Designing a nanobody against a UvrD-like helicase domain

The target is a UvrD-like helicase C-terminal domain-containing protein from Bacillales.

Target sequence: MLNRLGIICKTETQADQLYDELKQSVTLTKLSKSSETFDVGITITTVQLAKGLEFDEVIIPYANAQVYKSEFDKSLLYIATTRAMHRLTILHEKANLSPLITDRSEEEHP

Starting nanobody, numbered sequentially along the chain: QVQLVESGGGLVQAGGSLRLSCAASGSISSFLLMGWYRQAPGKQRELVAAILGGSNINYADSVKGRFTLSRDNAKNTVYLQMNSLKPEDTAVYYCNVRRQGLYWGQGTQVTVSS

Computed backbone of the complex, before any changes:
Amino acid sequence: MLNRLGIICKTETQADQLYDELKQSVTLTKLSKSSETFDVGITITTVQLAKGLEFDEVIIPYANAQVYKSEFDKSLLYIATTRAMHRLTILHEKANLSPLITDRSEEEHP
Amino acid sequence: QVQLVESGGGLVQAGGSLRLSCAASGSISSFLLMGWYRQAPGKQRELVAAILGGSNINYADSVKGRFTLSRDNAKNTVYLQMNSLKPEDTAVYYCNVRRQGLYWGQGTQVTVSS
């Protein structure tokens, strides 16, 4: 059985920094190119590089209002959240969850 | 800034059990990683167990089947249940968390006597 966990960041800078910090604690791979082999285990990447991939579980870190703000960010969250087949975890500061996560389906009328 | 309070260490006979706790300031729903490392005298610090997000748990091979990592989001606390303890488990155990930065606790001593 495949068990793929994707940690999907908004930006390459966030992914790089997080990778450097987490590799001290767990074994993981940073996906920096779309052509890399997609193995069982923990992968850290960006929304753009995760496009078209499927994970058993997805973690979206930094889901704060200051990080995901714009209409374009709404499309990034849609892409990131739909990569999860079985489990989605959204990490945010207390009381600072991006409203784009809670309201994205209701922003379609004038 | 994250503050960590470790507890539950002590002296125990081989075959016994201990439960370590690490209480964090702030909501652990915002933590990417929470876990435990240990360092015995004269050895390098090593991973014991870590949880990523809400459900992905990684254990060192030496503790699999004996140690269980869990979390209580309401109490902002991570637990390490240590069963079937061996003298080789003697070490200082450190809580480690990742939020925006990487934070370490002060350490709690676990001593397993034969």

Every structure here is computed rather than measured, and each effect on binding is a call based on how a prediction rates the interface.

What happens when the binder's CDR2 takes the swap Leu52→Gly? Predicted affinity falls, and the starting design remains the current lead. Leu52 rests against the target's Leu5, Leu22 and Ile42, whereas the variant cannot be placed reliably. Glycine has no side chain, so it probably leaves this hydrophobic patch uncovered.

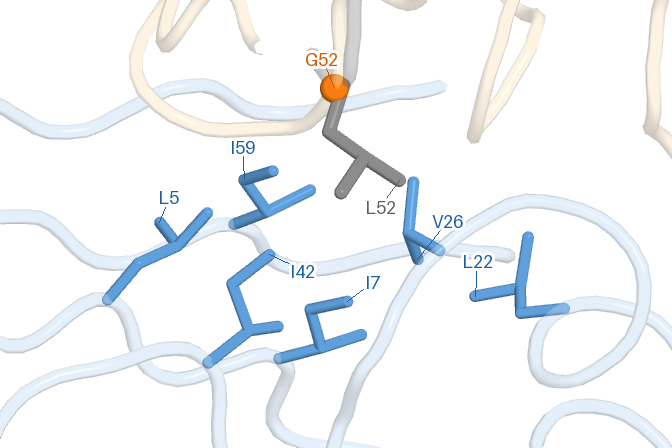
Leu52→Gly laid onto the earlier pose near target Leu5, Leu22 and Ile42, with the old side chain gray, the new orange and the target's residues blue. The close-ups each come from a single predicted structure, whose polar contacts are dashed; the text follows the consensus of the predictions, so the two can differ.

What about Asn56→Tyr in CDR2 with Gln100→Glu in CDR3? Predicted affinity rises, making this the current lead. Asn56 lay against the target's Leu5 and Ile42; tyrosine keeps Ile42, while Glu100 gives up a faint contact with target Glu93. The binder's Leu47 also reaches target Ser25, and its Leu52 reaches target Ile7. An aromatic ring plausibly suits this nonpolar surface, but neither swap is tested alone.

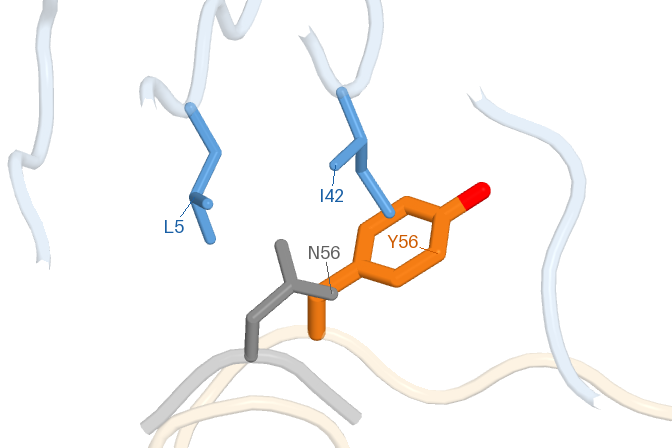
Asn56→Tyr beside target Leu5 and Ile42.

How does CDR1 respond to Ser30→Met and Leu32→Tyr? Predicted binding is reduced, and both are dropped. Ser30 only grazes the target's Leu91, but Leu32 nestles among its helix residues Leu18 and Leu22 and strand residues Ile59 and Leu91. The variant's position is uncertain; tyrosine may fit poorly between helix and sheet, though methionine could contribute.

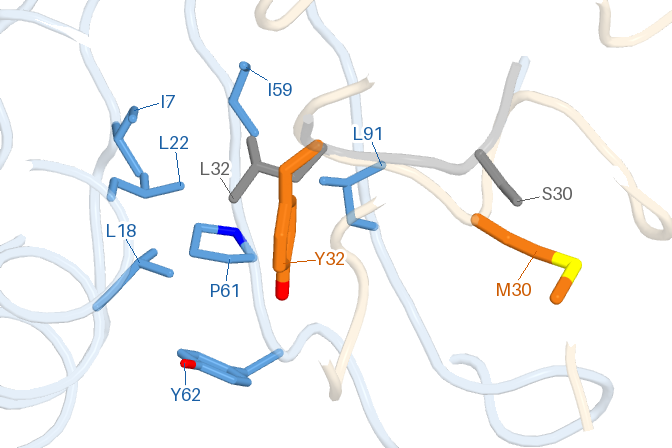
Leu32→Tyr and Ser30→Met, with target residues including Leu18, Leu22, Ile59 and Leu91.

Suppose CDR2 receives Gly53→Leu, Ser55→Val and Tyr56→Arg together? This is expected to be a weaker binder, so the current lead stands. No dependable arrangement emerges. Leucine adds bulk where glycine skimmed the target's Ile59 and Thr89, valine lacks serine's hydroxyl for bonding to target Glu57, and arginine brings charge beside target Ile42. Any of these could be responsible.

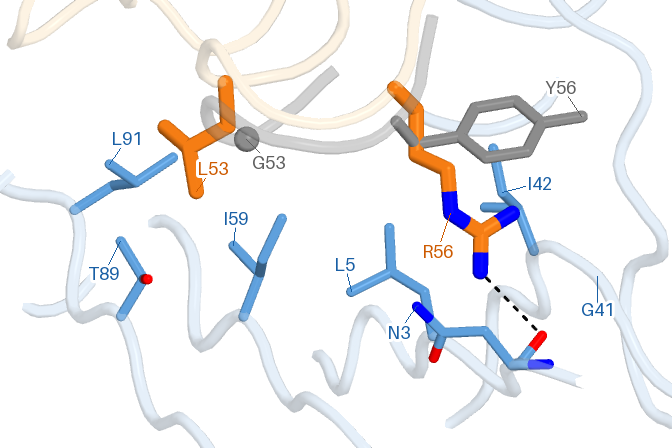
Tyr56→Arg and Gly53→Leu, with target residues including Ile42, Ile59 and Thr89.

What does Met34→Ile in CDR1 do? The predicted effect is positive, and the swap is carried forward. Neither side chain touches the target consistently, so the branched isoleucine probably acts indirectly, by adjusting the loops. The binder's Gly54 backbone now hydrogen-bonds to target Thr89, and its Ser55 to target Arg87. Its Leu52 trades target Ile7 for Val26, while its Leu33 draws back from target Leu22 and Ser25.

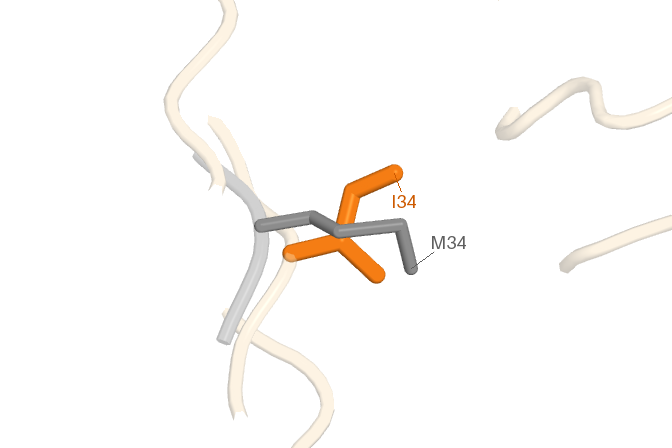
Met34→Ile, with no target residue close enough to be drawn.

Where do Leu32→Trp in CDR1 and Tyr56→Asn and Asn58→Phe in CDR2 take us? Predicted affinity falls sharply, and none is kept. In the current lead, Tyr56 spreads across the target's Asn3, Leu5, Gly41, Ile42 and Glu57, while Asn58 only brushes target Val26, Thr27 and Ile42. The variant finds no convincing placement. Asparagine offers less surface than tyrosine and tryptophan may overfill leucine's niche, but the three effects cannot be separated.

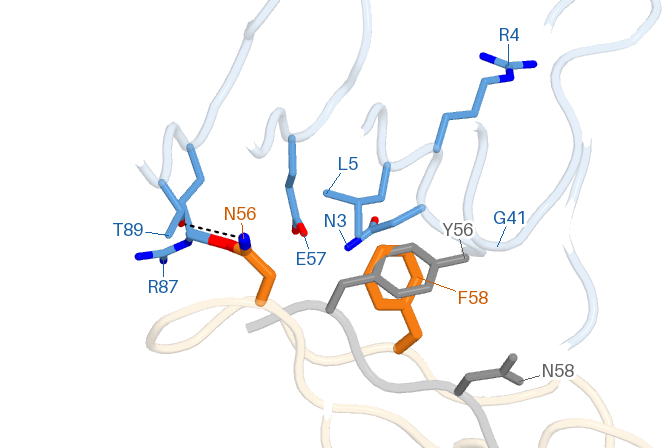
Tyr56→Asn and Asn58→Phe, with target residues including Asn3, Leu5, Gly41 and Glu57.

And Leu33→Met alone, in CDR1? Predicted affinity is lower, so leucine stays. Leu33 lightly touches the target's Leu22, Ser25 and Val26, whereas methionine settles against Ser25. That firmer contact does not explain the decline.

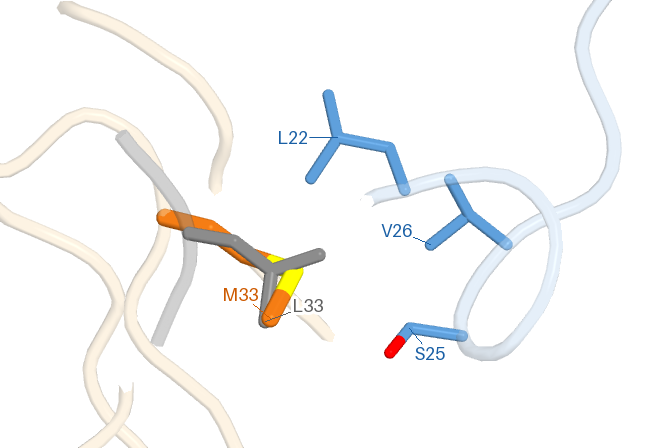
Leu33→Met near target Leu22, Ser25 and Val26.

What if the same loop carries Ser30→Tyr and Leu33→Asn? The predicted effect is strongly negative, and the pair is set aside. Both original residues make only marginal contacts, yet the modelled complex becomes unreliable. A large ring near the target's Leu91, or a polar amide near its Leu22 and Val26, might unsettle the loop that presents the binder's Leu32.

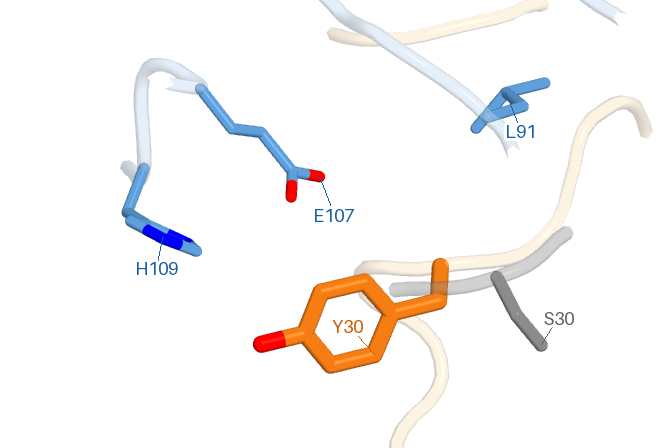
Ser30→Tyr with target Leu91, Glu107 and His109.

How do Ser55→Gly and Tyr56→Arg fare in CDR2? Predicted binding is greatly reduced, leaving the current lead in place. Glycine loses serine's hydrogen bonds to the target's Glu57 and Arg87. Arginine still lies against target Leu5 and Ile42, but lacks tyrosine's wider footprint and backbone hydrogen bond to Glu57. The binder's Gly54 switches its bond from target Thr89 to Arg87, and its Tyr37 loses a bond to the target's Ser25 backbone. A thinner polar network probably contributes.

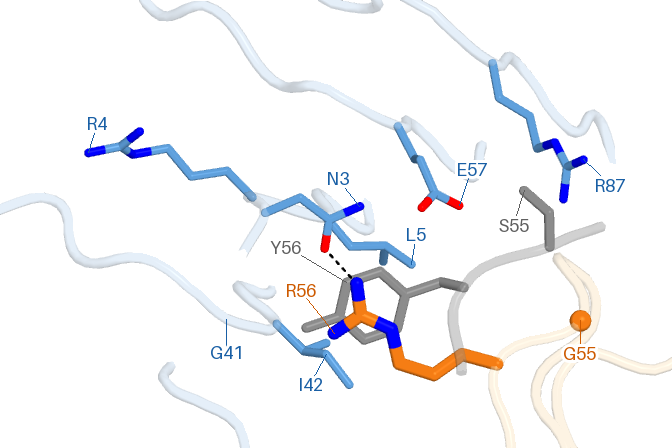
Tyr56→Arg and Ser55→Gly, with target residues including Leu5, Ile42, Glu57 and Arg87.

Does Ser29→Thr in CDR1 make a difference? Predicted binding is essentially unchanged, and serine is retained. Either residue only grazes the target's Leu91, so the extra methyl group apparently has little to engage.

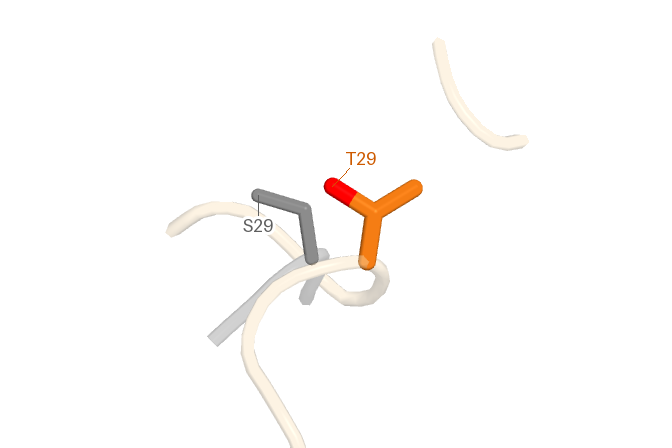
Ser29→Thr, with no target residue near enough to show.

What follows from Phe31→Leu in CDR1 with Gly53→Ser and Tyr56→Arg in CDR2? This is expected to be a much weaker binder, and it is discarded. Leu31 loses a faint contact with the target's Leu91, and Ser53 remains only loosely engaged. Arginine contacts just target Asn3, hydrogen-bonding to its backbone, while the binder's Gly54 and Ser55 lose their bonds to target Thr89 and Arg87. CDR2 seems to lose its seating, though no single swap can be blamed.

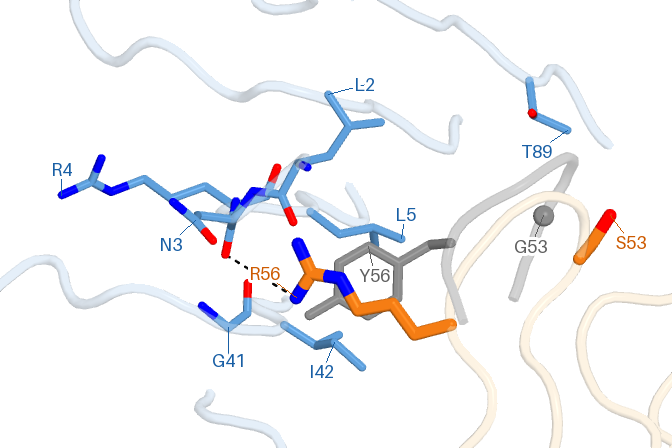
Tyr56→Arg and Gly53→Ser, with target residues including Asn3, Leu5, Ile42 and Thr89.

What is the effect of Leu32→Lys in CDR1? Predicted affinity drops steeply, and Leu32 stays. Leucine sits among the target's Leu18, Leu22, Ile59 and Leu91, but with lysine there is no trustworthy placement. The likely cost is burying a charge among side chains that cannot replace the water around it.

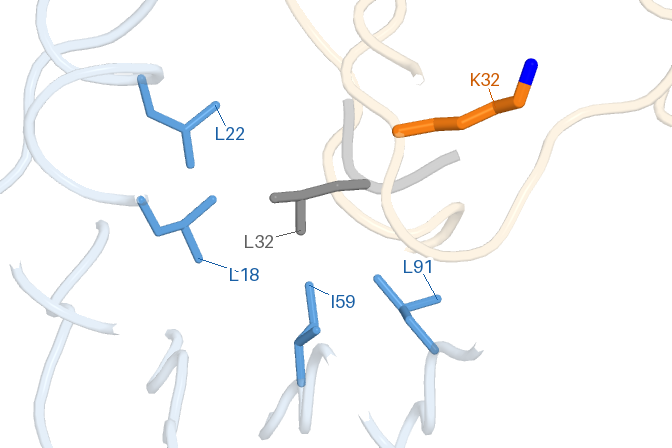
Leu32→Lys among target Leu18, Leu22, Ile59 and Leu91.

How about Ile34→Met in CDR1 with Ser55→Thr in CDR2? The predicted effect is negative, so neither is adopted. Threonine keeps a hydrogen bond to the target's Glu57 and still leans on its Arg87, but no longer bonds to it. Met34 again makes no lasting contact, and the bond from binder Gly54 to target Thr89 disappears. These shifts largely undo those seen with Met34→Ile, so threonine need not be the cause.

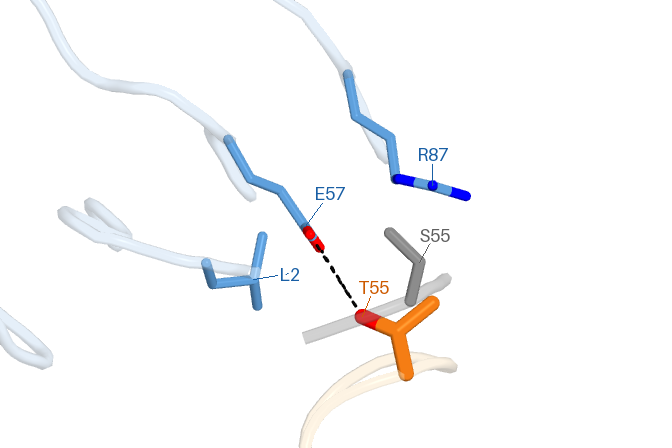
Ser55→Thr with target Leu2, Glu57 and Arg87.

What if Ser30→Asn in CDR1 accompanies Ser55→Gly and Tyr56→Arg? Predicted affinity is lower than the current lead's, and the variant is dropped. Asn30 brushes the target's Thr89 and Leu91, Gly55 again loses serine's bonds, and Arg56 holds only the backbone of target Asn3. The binder's Leu32 gains target Ile7, and its Glu100 gains target Glu93. The decline is milder than with the two CDR2 swaps alone, suggesting that Asn30 partly compensates.

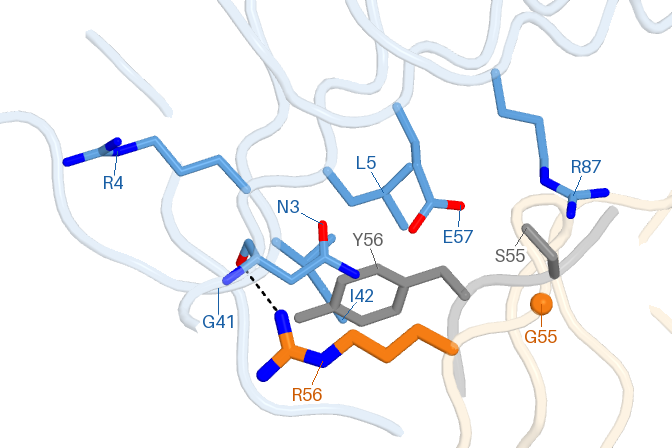
Tyr56→Arg and Ser55→Gly, with target residues including Asn3, Glu57 and Arg87.

Now, what do Ser30→Asn, Phe31→Asn and Leu33→Met do together in CDR1? Predicted binding is improved, and all three enter the current lead. Asn30 settles against the target's Thr89, Asn31 skims its Ile59, Thr89 and Leu91, and Met33 lightly touches its Leu22 and Val26. The binder's Leu32 shifts toward target Ile7 and away from Leu22, Ile59 and Leu91, while its Gly54 gains a backbone bond to target Glu57. Met33 alone lowered predicted affinity, so the benefit probably comes from the asparagines or the combination.

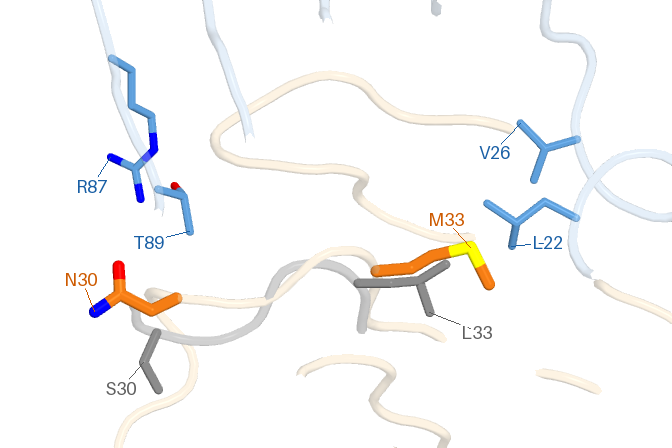
Ser30→Asn and Leu33→Met near target Leu22, Val26, Arg87 and Thr89, with the old binder laid onto the new pose.

What comes of Leu102→Glu in CDR3? Predicted affinity rises, and this variant becomes the current lead. Neither residue contacts the target steadily. The binder's Leu32 returns to target Leu22, Ile59 and Leu91, leaving Ile7 and Leu18, and its Leu52 releases target Val26. Glutamate may suit a solvent-facing position, but the contacts do not show how it acts.

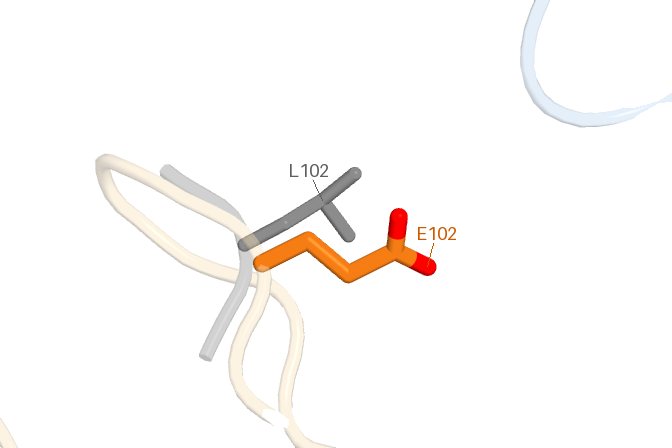
Leu102→Glu, with no target residue within drawing distance.

What happens on reverting CDR1 with Asn30→Ser? Predicted binding stays about the same, and Asn30 is kept. Asparagine now hydrogen-bonds to the backbone of the target's Ile90, whereas serine merely brushes its Thr89, Ile90 and Leu91. That bond appears dispensable here.

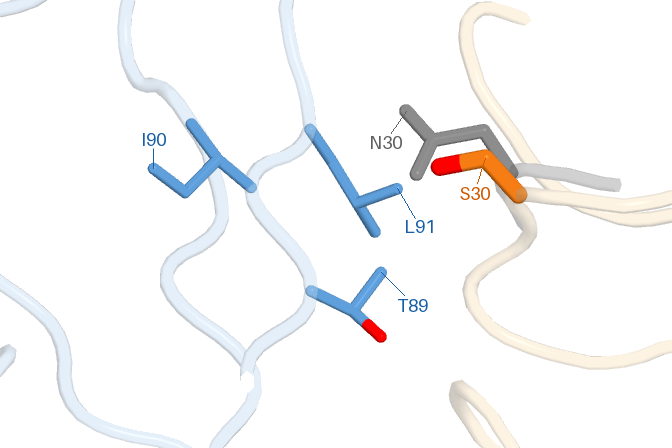
Asn30→Ser beside target Thr89, Ile90 and Leu91.

And Leu32→Tyr by itself, in CDR1? Predicted affinity is far lower, so the current lead holds. Tyrosine keeps the target's Leu91 but exchanges its Leu22 and Ile59 for Leu18 and Pro61. The binder's Asn30 also loses its bond to target Ile90, and its Ser55 no longer leans on target Arg87. The longer, hydroxyl-tipped ring probably cannot sit where leucine does.

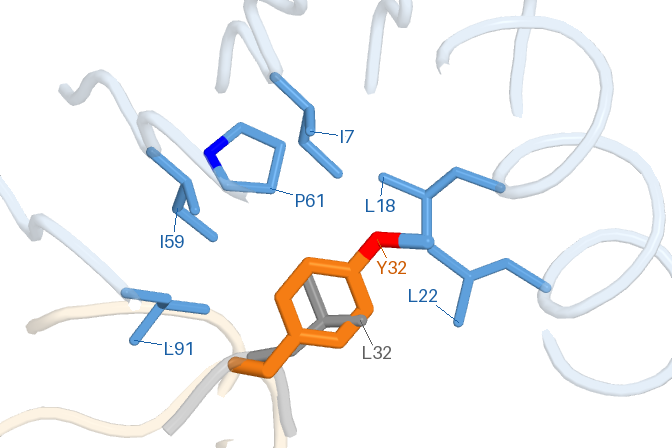
Leu32→Tyr, with target residues including Leu18, Leu22, Ile59, Pro61 and Leu91.

The best design overall carries Ser30→Asn, Phe31→Asn, Leu33→Met, Met34→Ile, Asn56→Tyr, Gln100→Glu and Leu102→Glu. Its interface is modelled with confidence, and its predicted affinity is far higher than the starting design's.

Final sequence: QVQLVESGGGLVQAGGSLRLSCAASGSISNNLMIGWYRQAPGKQRELVAAILGGSYINYADSVKGRFTLSRDNAKNTVYLQMNSLKPEDTAVYYCNVRREGEYWGQGTQVTVSS

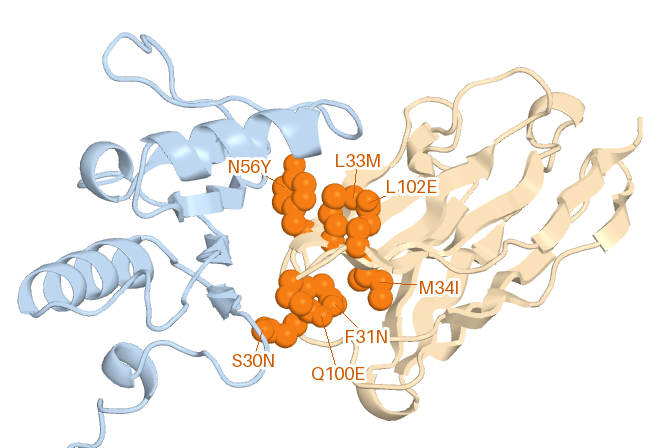
The whole final complex, with the target pale blue, the binder pale orange and side chains that differ from the start as orange spheres.

So what does this target want? The predictions favor leucine at binder position 32, against target Leu22, Ile59 and Leu91, and at 52, against target Leu5 and Ile42. They favor Tyr56 lying over target Asn3, Leu5, Gly41 and Ile42, with Ser55 hydrogen-bonding to target Glu57 and Arg87 and the Gly54 backbone to target Thr89, although these positions are never varied alone. The binder's Tyr37 and Leu47 meet target Ser25, its Asn58 meets Val26 and its Arg98 meets Leu22.

Away from direct contact, the predictions favor Ile34 and Glu102 in the binder, and small polar residues are tolerated at 29 and 30. They argue against charge or aromatic bulk at 32 and glycine at 52. Every variant with arginine at 56 or a large side chain at 30 also has lower predicted affinity, though always alongside other swaps.